# Interface edits in a nanobody against a phage tail assembly protein

The target is a phage tail assembly protein from Pseudomonadaceae, possibly a single domain of it. The site is largely helical, mixing nonpolar side chains with polar and charged ones.

Target sequence: MAEPLSFTLKFPFKNAAGDTISKLPIKRLKRKDISAAQTHTKDEAAMEDILVAKLLGITIEDLVEFDIADSKLATEVLREMANGGDLAAVLGRGAVAGAEAAAV

Starting nanobody (VHH) sequence: DVQLQESGGGSVQAGGSLTLSCTASGLIRSIALMGWYRQAPGKERELIATIFTTGHIEYKDSVQGRFIITRDNTGDNTKSTVTLQMNRLKPEDTAVYYCNTFDVRTMENTWGQGTRVTVSS

Predicted complex (target, then binder):
């Protein structure tokens, strides 16, 4: 793949460390990531939190501060990634394309 | 890196209690959980209790109701401390107990050096 995908928050925020959480590069997960998470928990919600935090490159504490709309989209990205689906299509809802700005 | 400092092991008679403590310091911002594993001679290391930064707690069935994991919420943001209160100890609880942290950014564990707990009949 030539271009990295990014997760853009609809509702950016500043975390307790003072960092602005706004646009996050997406990392694809591998089976070893799932295995590592399964070592620590059998709770499905806790496991999803670990995996979403990993794919967004953030802490769990940052993730729990997401607006519910952003949290919903982050979970959808994880599930679409697991299904081998089109992440760009899922992410397109939140992306602001440069082509749109040029059309003005 | 994360540094772990463990304390609280020792010997007790069956039915007794011990409290283990573990303090994580250093690069702790992305730690998702802290926990306790144990390893008896000739056995695999096994997870016995986990506490997430969210407050979610899990126990192995054999320690459920006897062991209590808690996190110190008193405010030194450069350290994270968890405590394992072990009650009604049995000879089967004899093991080396290891503190563990799990970093969600790297998906890597950090382990303590181990604390011996011996429970005599």
């Amino acid at each position: 793949m030539a271009e990295p995908l990014s997760f853009t928050l609809k509702f950016p925020f500043k975390n307790a460390a003072g960092d602005t959480i706004s646009k996050l590069p997406i990392k694809r997960l591998k089976r070893k990531d799932i295995s590592a998470a399964q070592t620590h928990t059998k709770d499905e919600a806790a496991m999803e939190d670990i995996l979403v935090a990993k794919l967004l490159g953030i802490t769990i504490e940052d993730l729990v501060e997401f607006d519910i709309a952003d949290s919903k989209l982050a979970t959808e990205v994880l599930r679409e990634m697991a299904n081998g689906g089109d992440l760009a299509a899922v992410l397109g809802r939140g992306a602001v394309a440069g082509a749109e700005a040029a059309a003005v | 890196d994360v540094q772990l400092q463990e304390s609280g092991g020792g010997s007790v008679q069956a039915g007794g209690s011990l409290t283990l403590s573990c303090t994580a310091s250093g690069l702790i911002r992305s730690i998702a959980l802290m926990g306790w594993y144990r390893q008896a001679p000739g056995k695999e290391r096994e997870l016995i209790a986990t506490i997430f930064t969210t407050g979610h707690i899990e126990y192995k069935d054999s320690v459920q109701g006897r062991f209590i994991i808690t996190r110190d919420n008193t405010g030194d943001n450069t350290k994270s401390t968890v405590t394992l209160q072990m009650n009604r100890l049995k000879p089967e609880d004899t093991a080396v107990y290891y503190c563990n942290t799990f970093d969600v950014r790297t998906m890597e564990n950090t382990w303590g050096q181990g604390t011996r707990v011996t429970v005599s009949s």

Numbering is sequential along each chain, with no antibody scheme applied. All structures and outcomes are computational predictions, untested by experiment. Each mutant is made from the running best, initially the starting design, and compared with it.

## F to D at position 52 and V to A at position 104

This mutant ranks far lower and has no reliable pose. In the starting design, F52 of CDR2 rests against target T41, A46 and I50, while V104 of CDR3 meets target I50 and A53. Both edits remove nonpolar bulk around I50, and aspartate adds a charge, so either could be responsible.

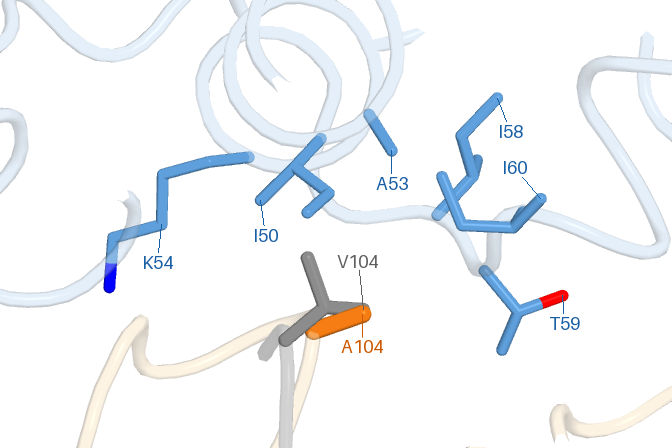
V to A at position 104 near target I50, A53 and I60, with the old side chain gray, the new one orange and target residues blue. Only one of the repeated predictions is pictured each time, with dashes for its possible hydrogen bonds; the text counts only contacts that most of the models share.

## L to P at position 33 and F to M at position 52

By the model, this pair is far less likely to bind, and its placement is uncertain. L33 of CDR1 originally lies against target H40. Proline may distort the backbone there, and methionine lacks the flat ring of F52, but the effects cannot be separated.

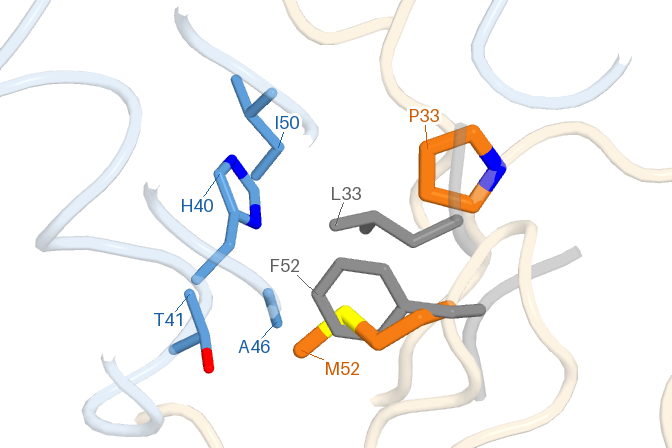
L to P at 33 and F to M at 52, overlaid on the earlier pose with target H40, T41, A46 and I50.

## N to Y at position 109

The rank falls steeply, and no dependable complex emerges. N109 of CDR3 forms a hydrogen bond with target H40. Tyrosine is probably too large to put its polar group in the same place.

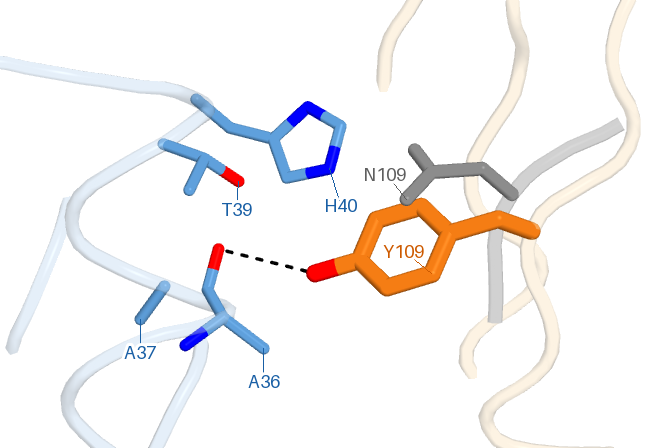
N to Y at position 109 beside target A36, T39 and H40.

## E to T at position 108

The rank is essentially unchanged, and the edit is not kept. Neither residue at this CDR3 position makes steady contact with the target, which may explain why losing the charge matters little.

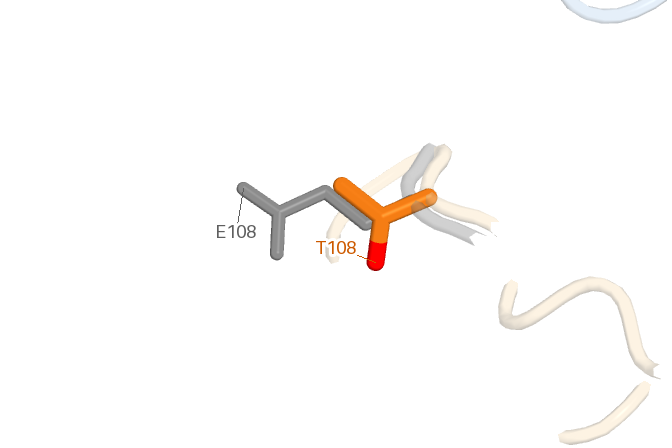
E to T at position 108, with no target residue close enough to draw.

## F to H at position 102

Histidine makes binding far less likely, by the model, and leaves the pose unresolved. F102 of CDR3 sits against target A36, H40 and I50. A smaller, more polar ring presumably suits this mostly nonpolar surface poorly.

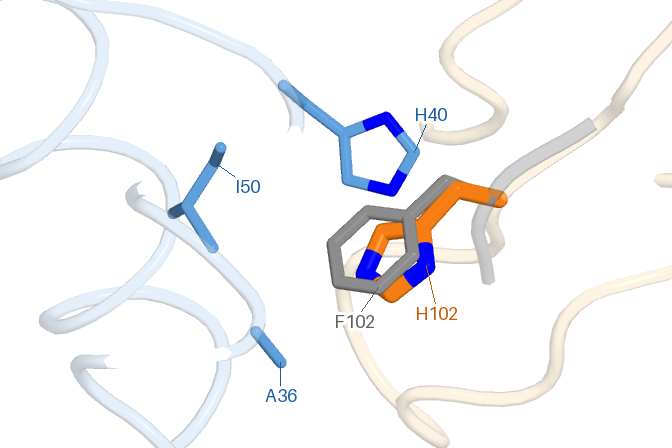
F to H at position 102, overlaid on the earlier pose with target A36, H40 and I50.

## E to V at position 58

This mutant ranks much lower, with no trustworthy placement. E58 of CDR2 lies against target T41 and forms hydrogen bonds to it and to the backbone of K42. Valine's side chain cannot make these bonds, which likely help locate CDR2.

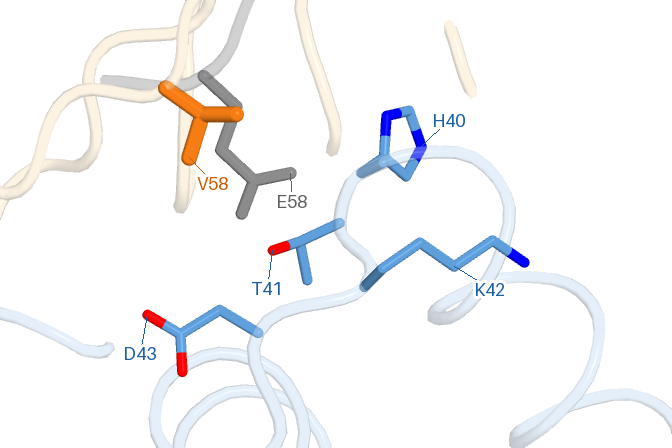
E to V at position 58 near target T41, K42 and D43.

## F to R at position 102

The model finds this mutant far less likely to bind and cannot position it with confidence. Arginine brings a flexible, charged chain to where the ring meets target A36, H40 and I50. As with histidine, the result suggests a need for nonpolar packing.

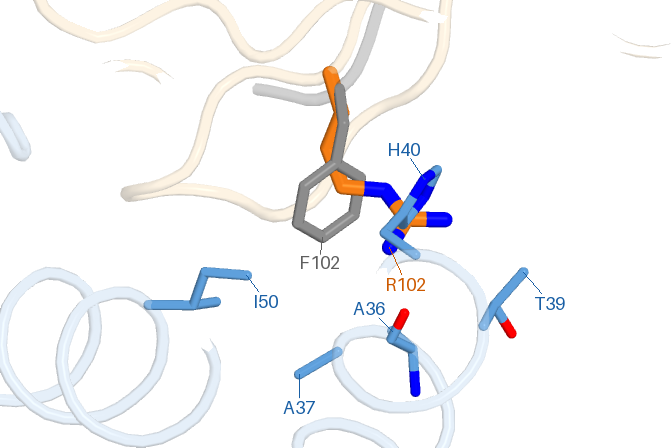
F to R at position 102, overlaid on the earlier pose with target A36, H40 and I50.

## T to P at position 50 and F to Y at position 102

Together these edits rank far lower and yield no convincing pose. T50 of CDR2 only grazes target H40, but proline could disturb the local fold. Tyrosine keeps the ring at 102 while adding a hydroxyl that may be hard to accommodate. Neither effect is isolated.

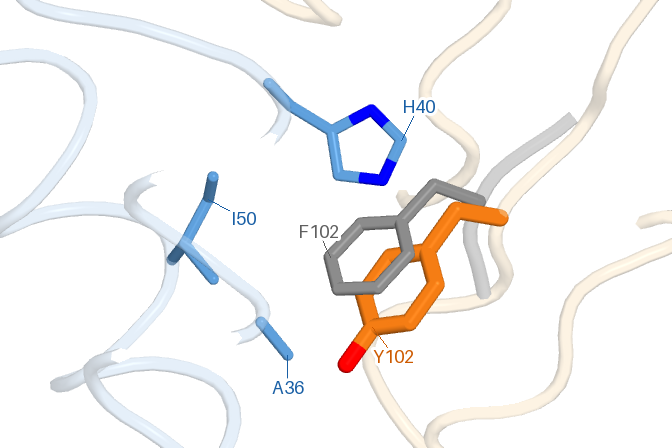
F to Y at position 102, overlaid on the earlier pose with target A36, H40 and I50.

## T to N at position 53

Asparagine ranks lower, so the starting design remains the running best. T53 of CDR2 packs against target E61, whereas N53 merely brushes I60 and E61. Binder Y37 gains contact with target T39 and a hydrogen bond to H40, apparently too little to offset the looser fit of the more polar residue.

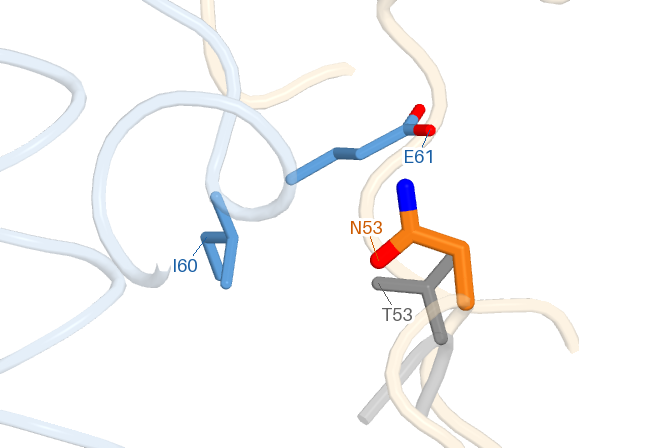
T to N at position 53 beside target I60 and E61.

## N to L at position 100

This mutant ranks higher and becomes the running best. Both side chains, in CDR3, make only marginal contact with target H40. Elsewhere, binder V104 gains contact with target K54, and binder F52 loses contact with I50. These shifts do not clearly explain the gain.

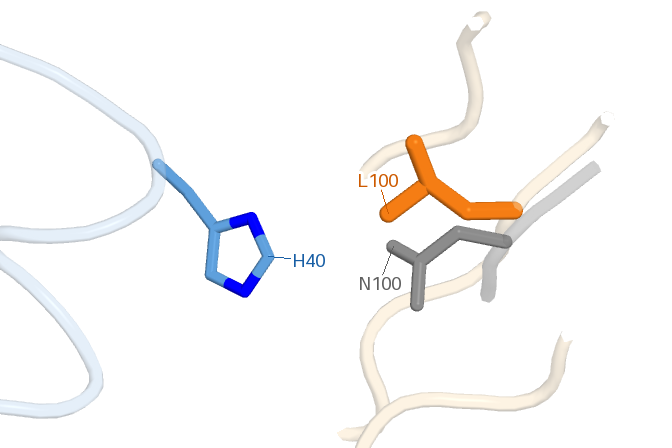
N to L at position 100 near target H40.

## T to V at position 53

Valine is more likely to bind, by the model, and is carried forward with L100. In the running best, T53 only skims target I60, while V53 packs against I60 and E61. Exchanging a hydroxyl for a methyl keeps the branched shape and plausibly suits the isoleucine better, consistent with the poorer result for asparagine.

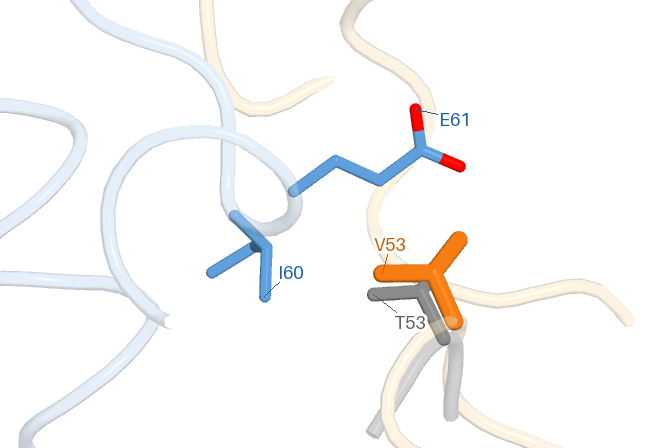
T to V at position 53 beside target I60 and E61.

## M to F at position 107

The edit lowers the rank and is dropped. Both residues at this CDR3 position reach target D33, A36, I50 and K54. However, binder F102 loses contact with A36, and binder R105 loses its backbone hydrogen bond to K54. The rigid ring may displace neighbours that flexible methionine accommodates.

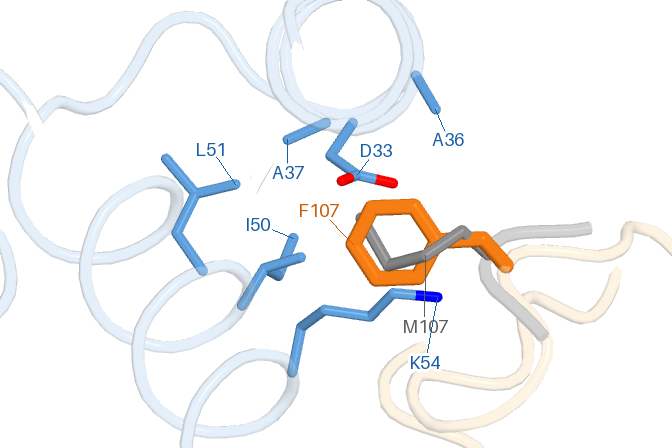
M to F at position 107 among target D33, A36, I50 and K54.

## R to I at position 105 and N to D at position 109

This CDR3 pair ranks higher, and both edits join the running best. I105 retains the backbone hydrogen bond to target K54 and adds packing against G57 and I58. D109 preserves the hydrogen bond to target H40. The added nonpolar contact is a plausible cause, but aspartate may also be a better partner for histidine, and neither edit is tested alone.

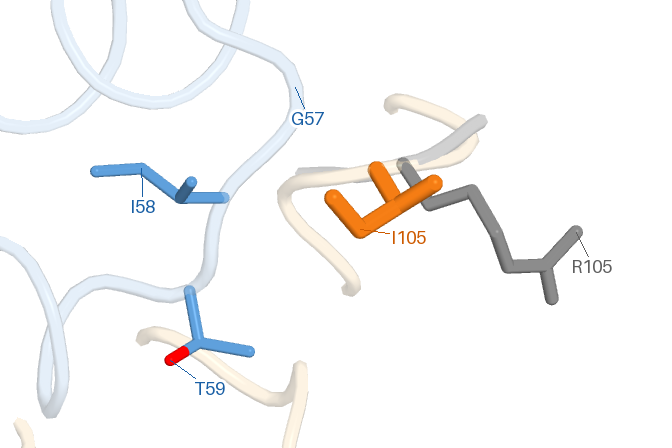
R to I at position 105 beside target G57, I58 and T59.

## L to E at position 33 and F to W at position 52

Predicted binding becomes far less likely, and the pose is no longer well defined. Glutamate puts a charge where L33 meets target H40, and tryptophan enlarges the ring that lies on target T41 and A46. Charge, crowding or both may contribute.

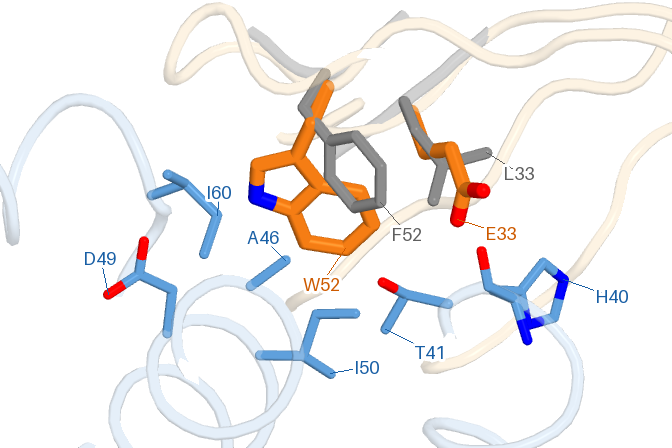
L to E at 33 and F to W at 52, overlaid on the earlier pose with target H40, T41, A46 and D49.

## S to T at position 30

The mutant ranks about level with the running best, which keeps serine. In CDR1, threonine's extra methyl turns a glancing contact with target T59 into packing, without evident benefit.

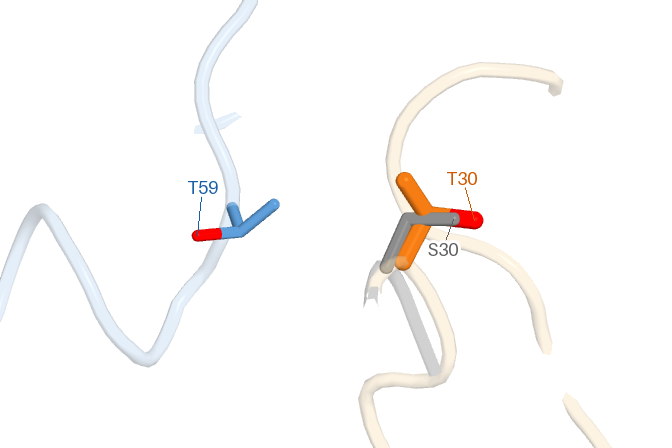
S to T at position 30 beside target T59.

## D to E at position 109

By the model, binding is about as likely as before, so aspartate stays. Glutamate maintains the hydrogen bond to target H40 and also packs against it. The position seems to tolerate a longer chain that can still make this bond.

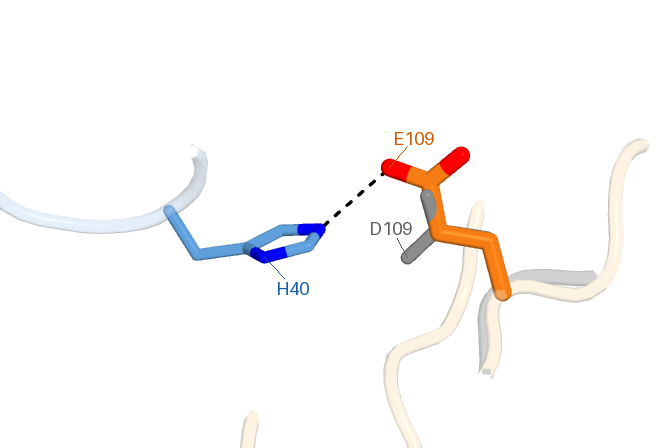
D to E at position 109 beside target H40.

## L to S at position 33

The rank hardly moves, and leucine is retained. Serine makes only faint contact with target H40, and binder F52 loses contact with A46. Leucine's packing thus appears dispensable here, although that does not show proline or glutamate to be harmless.

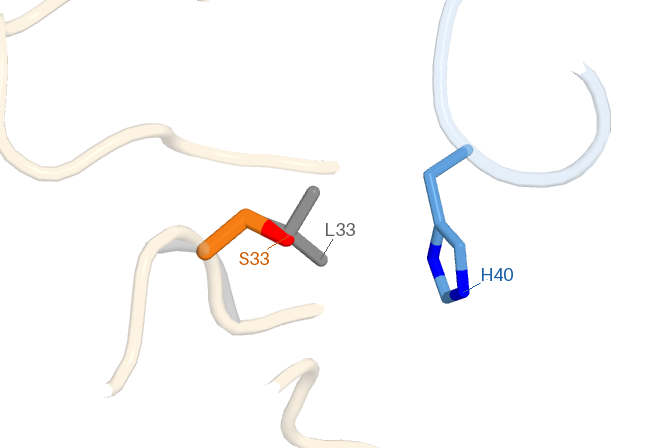
L to S at position 33 near target H40.

## The final design

The overall best carries T to V at position 53, N to L at position 100, R to I at position 105 and N to D at position 109. It ranks far higher than the start. Its interface is predicted with confidence and includes a salt bridge between the unedited binder R29 and target D62.

Final sequence: DVQLQESGGGSVQAGGSLTLSCTASGLIRSIALMGWYRQAPGKERELIATIFVTGHIEYKDSVQGRFIITRDNTGDNTKSTVTLQMNRLKPEDTAVYYCLTFDVITMEDTWGQGTRVTVSS

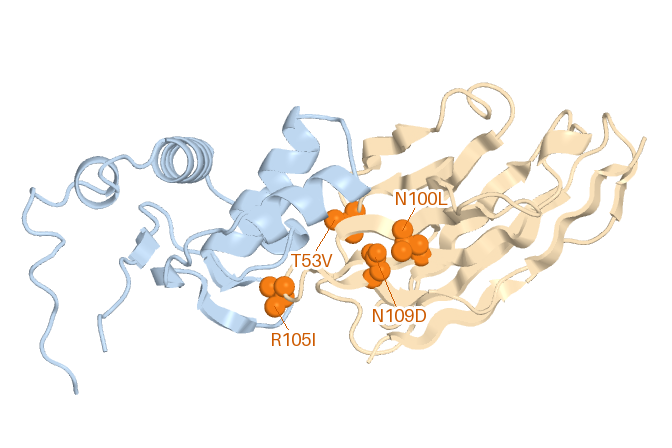
The final complex, with the target pale blue, the binder pale orange and side chains that differ from the start as orange spheres.

## What the target wants from a binder

The predictions favor nonpolar coverage of target A36, I50, A53 and I60: phenylalanine at binder position 102, flexible methionine at 107 and valine at 53, with V104 between them on I50, A53 and I60. Isoleucine at 105 extends this coverage to G57 and I58, though its benefit is seen only alongside D109. Leucine is preferred to asparagine at 100, for unclear reasons.

Polar anchors complete the modelled interface: glutamate at 58 for target T41 and the K42 backbone, and aspartate or glutamate at 109 for H40. F52 is prudent to keep, since every mutant replacing it ranks far lower, although each carries a second edit. Positions 30, 33 and 108 tolerate the small polar residues tried.

The predictions argue against polar or charged residues at 102, valine at 58, asparagine at 53 and aromatic bulk at 107 or 109.